# A nanobody against Plasmodium IF-3

A histidine sits on a short strand of translation initiation factor IF-3 from Plasmodium, offering a binder both a ring to pack against and a hydrogen-bonding partner. Nearby lie a methionine-bearing loop and a helix with mixed hydrophobic and polar side chains.

Target, possibly a single domain: MKQLKMKSENKTVKQLRITPRIGANDLLIKINSAKQFLIGRHRVKFILTLKGREYTNIENVKKIFNKISEELKPYGNSETMRHSGNVVSQLFNLKAKKKN

Starting nanobody: QVQLVESGGGLAKPGGSLRLSCVATGTLSGLLNAGWYRQAPGKDRELVAEIDLLGTTNYADSVKGRFTISRDDAKNAVYLQMSDLKSEDTAVYYCNIKSIRRRGGRVGIEEYWGQGTRVTVSS

Here is the predicted structure of the unmutated complex.
Amino acid sequence: MKQLKMKSENKTVKQLRITPRIGANDLLIKINSAKQFLIGRHRVKFILTLKGREYTNIENVKKIFNKISEELKPYGNSETMRHSGNVVSQLFNLKAKKKN
Amino acid sequence: QVQLVESGGGLAKPGGSLRLSCVATGTLSGLLNAGWYRQAPGKDRELVAEIDLLGTTNYADSVKGRFTISRDDAKNAVYLQMSDLKSEDTAVYYCNIKSIRRRGGRVGIEEYWGQGTRVTVSS
């Protein structure tokens, strides 16, 4: 069916890069951008890079992604976090259509 | 240094249940993603279930609704509750854990695999 092959129409993945030391205000700016991208029918991927002497304990990474997930819950559905090399990422998809 | 110890496999009848456990030994700085993969004879290893740091889960379509993954971060453990088992679930099941690791001032992500636990489902 040609409709299945039209998946690229109006769908792109916007990437938002962050570090574990991101300030609260800067994180909110990124989150607000993500909200606008999701409203505009773009999927959003947050990319957190663990670097050198930057300390990133598990609790800090968890706090950042919890904040992102909480703020984006009305706008999109999260996928399971992914890891590659020193990168932690999470993709947010568009919400499914109502069925009720 | 870090080793994953799997247990809970064995023989089950169709419709039965098993609970797989995976416990990390040694020093583990922080448990990120964890999951279960399986490999049947002559087939490729495939993802069965995974759970991330936030508790978000992902399941293979073939096990959705029948298997439940969970984690206990205090014990560095990951579990797979397997219900309504089918013959197609017969495989060696492998635990996979990703963790934050620091080496000489560098921070990275390390991946660990278990040795595997056999699950056999036959009438």

The structures and every shift in binding described here come from computation, and none has been checked by measurement. Numbering is sequential along each chain, not by an antibody scheme.

Initially, the nanobody's CDR1 meets target I58, M81 and H83. CDR2 covers target T80, M81 and the helix from I58 to N66, while CDR3 reaches target L50, Y55, I58, H83 and N86. Every swap is in the nanobody, and each variant is built on and compared with the running best.

## The methionine loop and the histidine strand

D52→T, in CDR2, is a far poorer predicted binder than the starting design. The aspartate packs against target T80 and M81 and hydrogen-bonds to the M81 backbone, whereas the threonine variant has no reliable pose. A branched, neutral side chain probably cannot reproduce that bond's geometry.

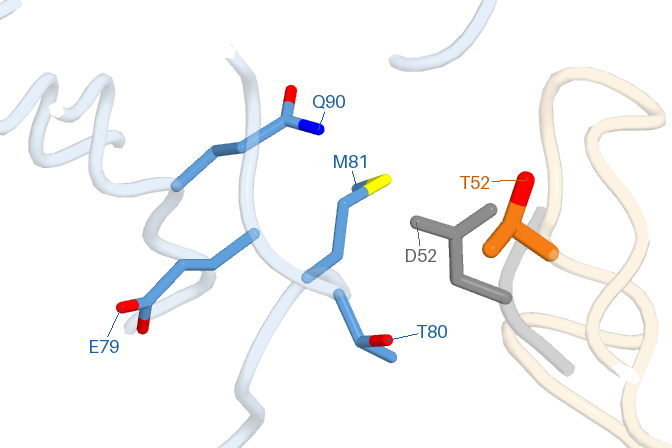
D52→T near target T80, M81 and Q90, with the old side chain gray, the new one orange and target residues blue. Throughout, dashed lines are the polar contacts of just the one model drawn; the discussion ignores those that don't recur across predictions.

L31→M + I100→L + I109→F comes out ahead in the prediction. In CDR3, F109 keeps the isoleucine's contacts with target L50, H83 and N86 and spreads onto S84, G85, V87 and V88. L100 adds target T56 to I58, while CDR1 position 31 still only grazes I58. Binder N33 loses its backbone hydrogen bond to H83, and binder R102 its packing on Y55. The ring's broader coverage is a plausible source of the gain, though no swap is isolated. All three carry forward in the new running best.

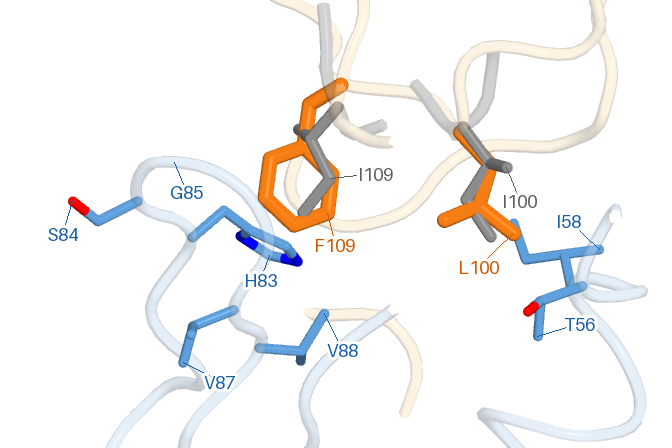
I109→F and I100→L beside target T56, I58, H83, V87 and V88.

With T56→Y + F109→V, predicted affinity is much lower, and the complex has no dependable pose. Binder T56, in CDR2, normally rests on target T80, where tyrosine may be too bulky. Valine probably cannot span the surface that F109 covers between target L50 and V88. Either could be responsible.

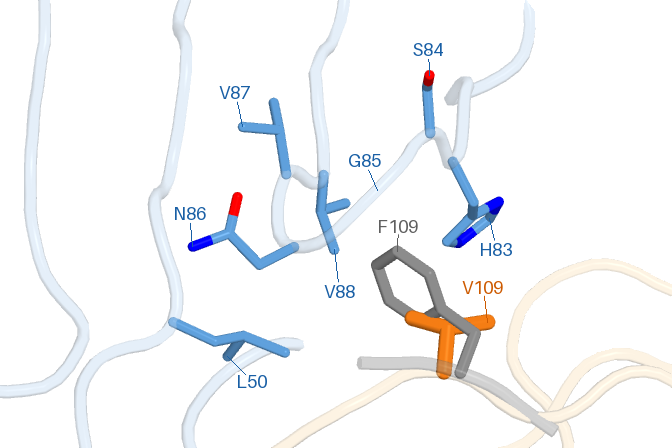
F109→V, laid onto the earlier design's pose, with target L50, H83 and V88.

## The helix face and its neighboring loops

L32→Q + L54→P + L100→Y is predicted to destabilize the complex severely, leaving its arrangement uncertain. All three leucines pack on the target: L32 on I58 and H83, L54 on K62, F65, N66 and M81, and L100 on T56 and I58. Glutamine adds polarity, proline constrains the backbone and tyrosine adds bulk, but their effects cannot be separated.

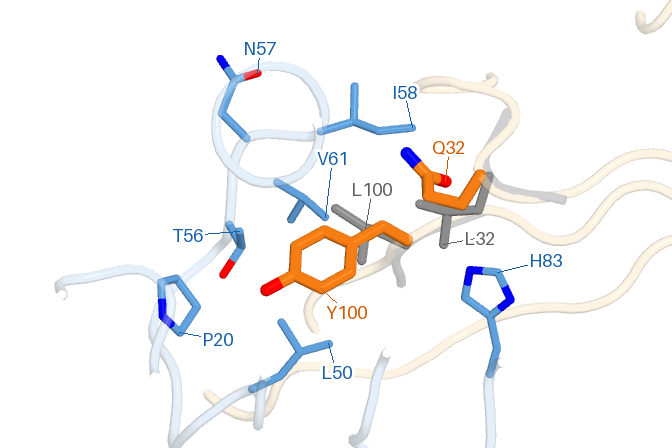
L100→Y and L32→Q, laid onto the earlier design's pose, near target T56, I58 and H83.

L53→F + L54→I, both in CDR2, comes out behind in the prediction. F53 keeps the leucine's packing on target I58, V61 and K62 and adds M81 and H83, while I54 touches the same residues as L54. The contacts do not explain the decline, and wider coverage is evidently no guarantee of a better prediction.

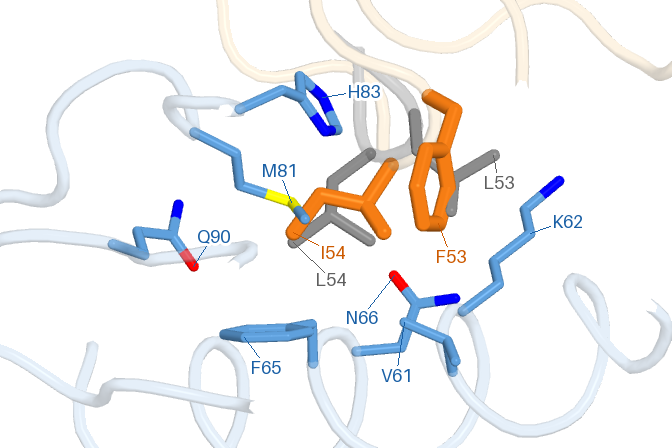
L54→I and L53→F against target V61, K62, F65, M81 and H83.

D52→T + F109→V is a much poorer predicted binder, with no trustworthy pose. It replaces both the aspartate that bonds to the target M81 backbone and the ring that lies against H83. Since D52→T alone has the same effect on the starting design, this variant says little about valine.

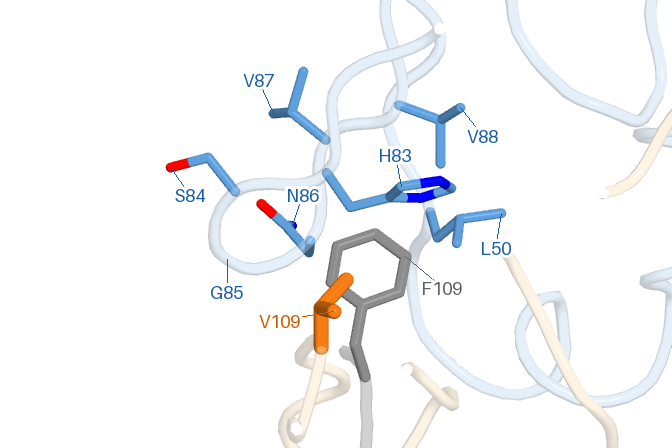
F109→V beside target L50, H83, N86 and V88.

D52→N falls far behind in the prediction. Asparagine nearly matches aspartate in size and shape, yet the pose that holds D52 against target T80 and M81 gives way to no clear placement. This suggests that the charged carboxylate matters, perhaps as a stronger acceptor for the backbone hydrogen bond.

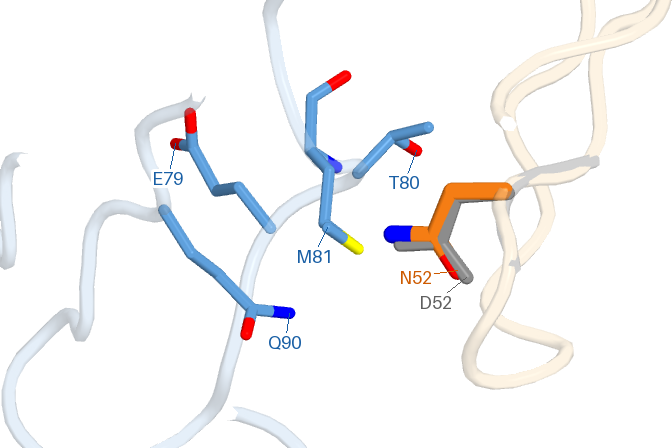
D52→N, laid onto the earlier design's pose, near target T80, M81 and Q90.

For G30→S + D52→G + L54→D, predicted affinity drops sharply, and no convincing pose emerges. G30, in CDR1, only brushes target I58. Glycine at 52 removes the side chain that bonds to target M81, and aspartate at 54 puts a charge where leucine meets F65 and M81. Losing D52 might be enough by itself.

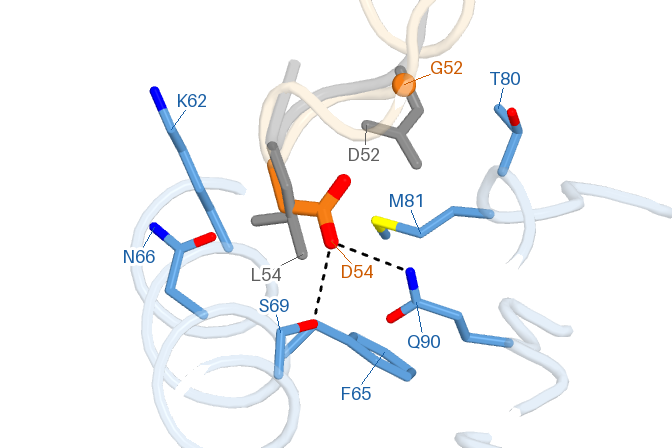
L54→D and D52→G near target F65, N66, T80 and M81.

L32→V + L54→Q + T57→F is predicted to destabilize the complex substantially. V32 still packs on target I58 and H83, and CDR2 position 57 stays at the fringe of T80. Q54 keeps F65 and M81 and forms hydrogen bonds to the F65 backbone, N66, S69 and Q90. Binder L53 gains M81, but binder V107 loses K51, and F109 loses S84 and V87. The new bonds may not repay the cost of taking an amide out of water, although the other swaps could also be at fault.

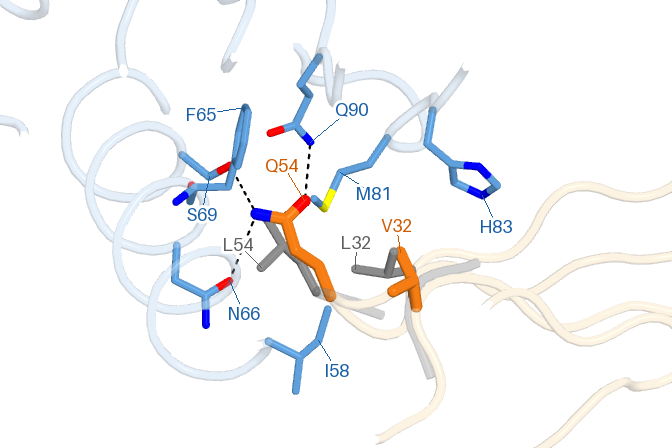
L54→Q and L32→V with target I58, F65, N66, S69, H83 and Q90.

D52→S is a far poorer predicted binder, again without a reliable pose to replace the contacts on target T80 and M81. Serine is small and unbranched, so threonine's branching cannot be the whole explanation. What threonine, asparagine and serine all lack is the carboxylate.

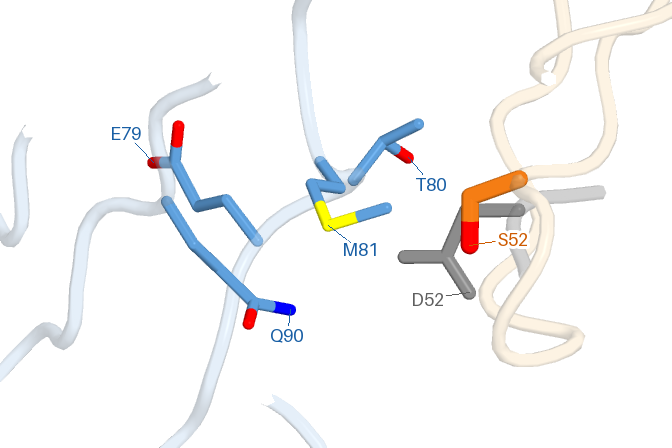
D52→S near target E79, T80, M81 and Q90.

## Around the histidine and the loop beneath CDR3

N33→D + G108→S comes out far behind in the prediction. In CDR1, N33 hydrogen-bonds to the target M81 backbone and packs on H83, while D33 has only a hydrogen bond to H83. CDR3 position 108 remains marginal. Binder R102 gains Y55 and binder G105 a backbone bond to R53, but binder E50 loses T80, and V107 loses target K51 and G52. Aspartate lacks asparagine's hydrogen-bond donor, which may explain the missing M81 bond, though the swap is not tested alone.

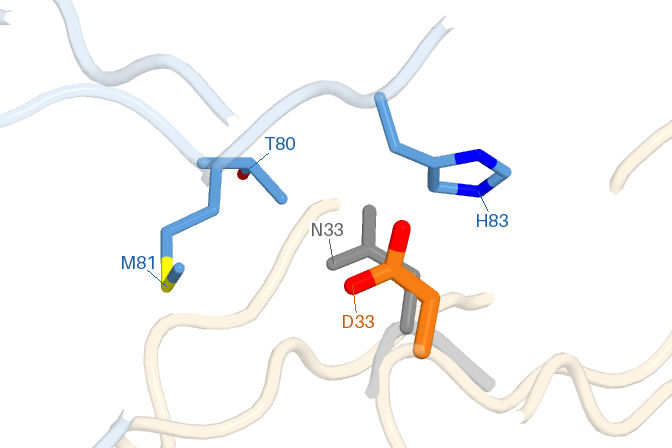
N33→D beside target T80, M81 and H83.

R103→S + F109→Y gives much lower predicted affinity. Y109 keeps target H83, G85 and N86 but gives up L50, S84, V87 and V88. Position 103, also in CDR3, loses a faint touch on Y55, and binder V107 trades K51 for Y55. The added hydroxyl may keep the ring from settling against the hydrophobic residues, though losing the arginine could contribute.

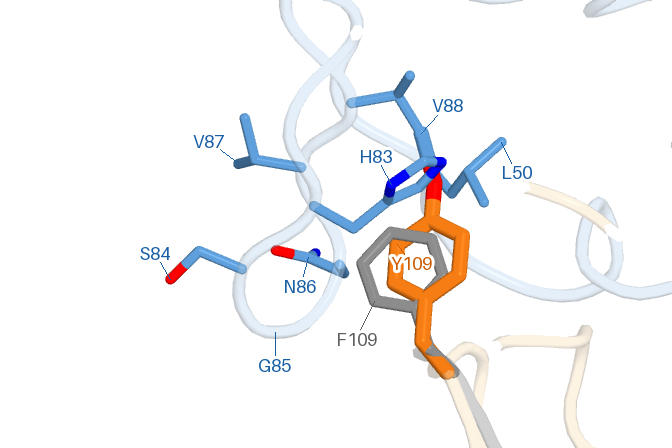
F109→Y with target L50, H83, N86, V87 and V88.

G30→W + L100→F + R102→S is a poorer predicted binder. W30 now packs on target I58, while F100 leaves T56 and I58 for L50, Y55 and V88. S102 and binder V107 also pack on Y55. Meanwhile, binder F109 loses target L50, L53 loses V61 and L54 loses N66. The new rings may be displacing established contacts as they make their own.

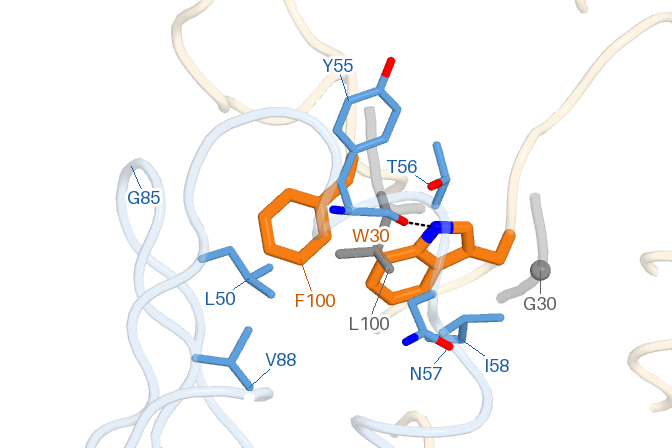
L100→F and G30→W near target L50, Y55, I58 and V88.

## Between the helix and the strands

G30→P + L54→A is predicted to destabilize the complex. P30 packs on target I58, binder E50 gains a hydrogen bond to T80, and L100 reaches Y55. Alanine, however, loses target K62 and F65 and only skims N66 and M81. It is probably too small for this patch, although proline may share the blame.

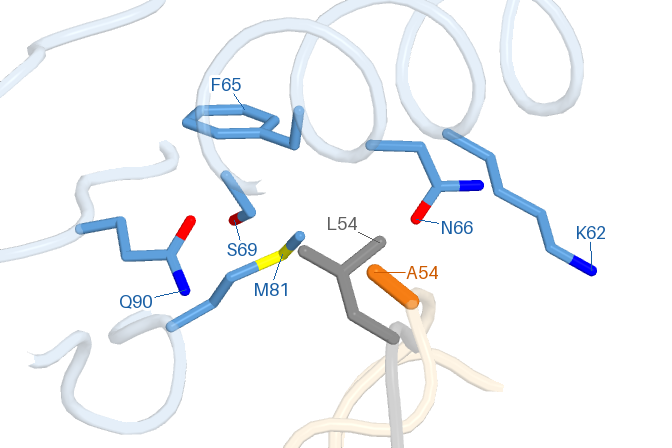
L54→A opposite target K62, F65, N66 and M81.

A34→G + K98→E is a better predicted binder. In CDR3, K98 only packs on target H83, whereas E98 also hydrogen-bonds to it. CDR1 position 34 has no consistent target contact before or after. Binder L53 gains M81, while L32 loses I58, N33 its packing on H83, and V107 target G52. A carboxylate is a natural partner for histidine, but the glycine could also help by changing how CDR1 sits. Both swaps join the running best.

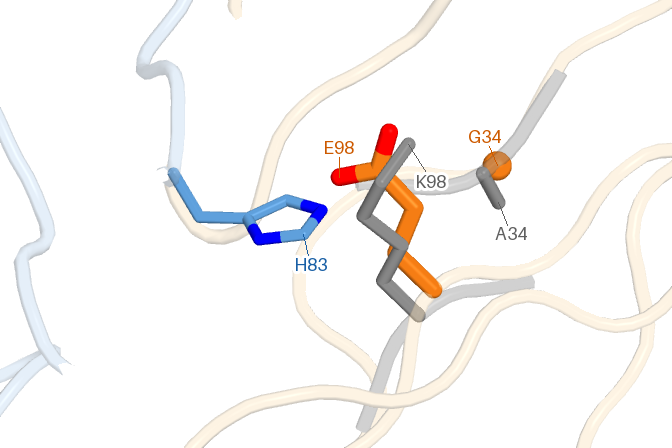
K98→E and A34→G, with target H83.

With E98→T + R101→M + F109→S, all in CDR3, predicted affinity is lower. T98 packs on target H83 without the hydrogen bond, and position 101 loses its light contact with Y55. Where F109 covers target L50, H83 and V88, serine merely grazes H83 and G85. Losing the bond and losing the ring are both plausible causes.

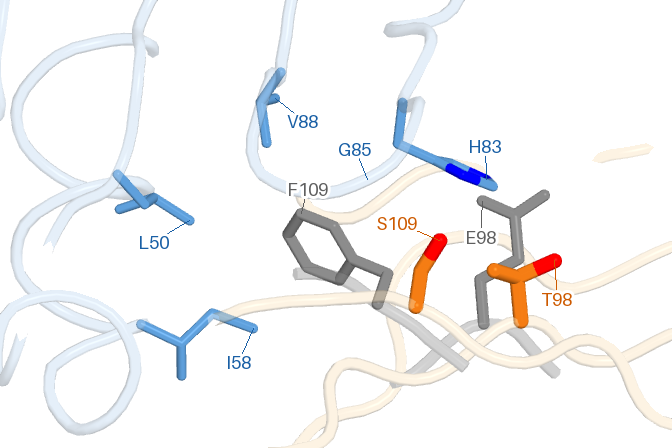
F109→S and E98→T near target L50, H83, G85 and V88.

L54→V is predicted to stabilize the complex. Valine releases target K62 but keeps F65, N66 and M81, and binder T56 now packs on E79 and T80 and hydrogen-bonds to Q90. The shorter side chain may let CDR2 settle closer while still covering the patch that alanine leaves open. Branching alone is an unlikely explanation, since isoleucine, paired with F53, brings no predicted gain. Valine is kept.

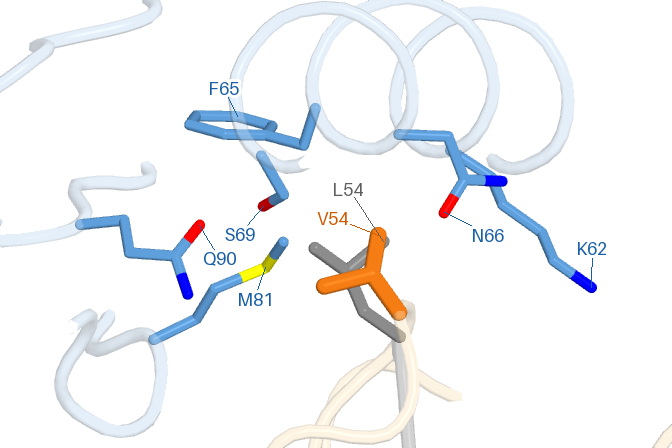
L54→V against target K62, F65, N66 and M81.

## What the site asks of a binder

The best design overall carries L31→M + A34→G + L54→V + K98→E + I100→L + I109→F and is a far better predicted binder than the start.

Final nanobody: QVQLVESGGGLAKPGGSLRLSCVATGTLSGMLNGGWYRQAPGKDRELVAEIDLVGTTNYADSVKGRFTISRDDAKNAVYLQMSDLKSEDTAVYYCNIESLRRRGGRVGFEEYWGQGTRVTVSS

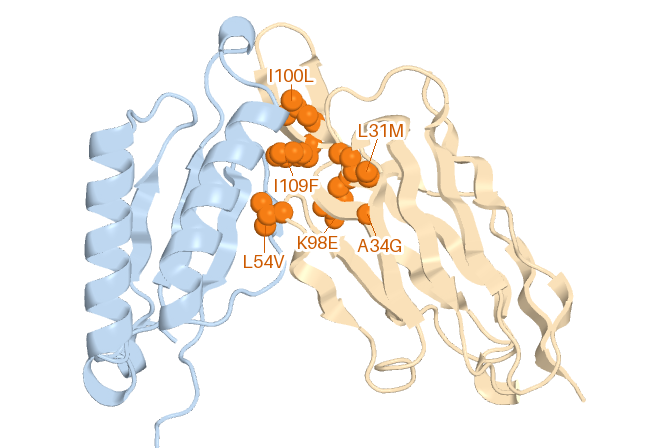
The whole final complex, with the target pale blue, the binder pale orange and side chains that differ from the start as orange spheres.

Its confidently modelled interface centers on target M81 and H83, with salt bridges from binder E50 to target R82 and from framework D73 to target K62.

At the M81 backbone, the predictions favor aspartate at binder position 52, which also bonds to target Q90 in the final model, and, less certainly, asparagine at 33. Against the helix and the M81 side chain, they favor moderate aliphatic residues: leucine at 53 and valine at 54, with binder T56 reaching Q90. Around target H83, they favor glutamate at 98 for hydrogen bonding and phenylalanine at 109 to cover L50 and V88, though both arrive alongside other swaps.

The clearest thing to avoid is replacing D52, even with asparagine. Evidence from combined swaps also argues against polar residues, proline or alanine at 54, smaller or hydroxyl-bearing residues at 109, and aromatic bulk at 53 or 100. On this surface, the predictions appear to favor a close fit over extra contacts.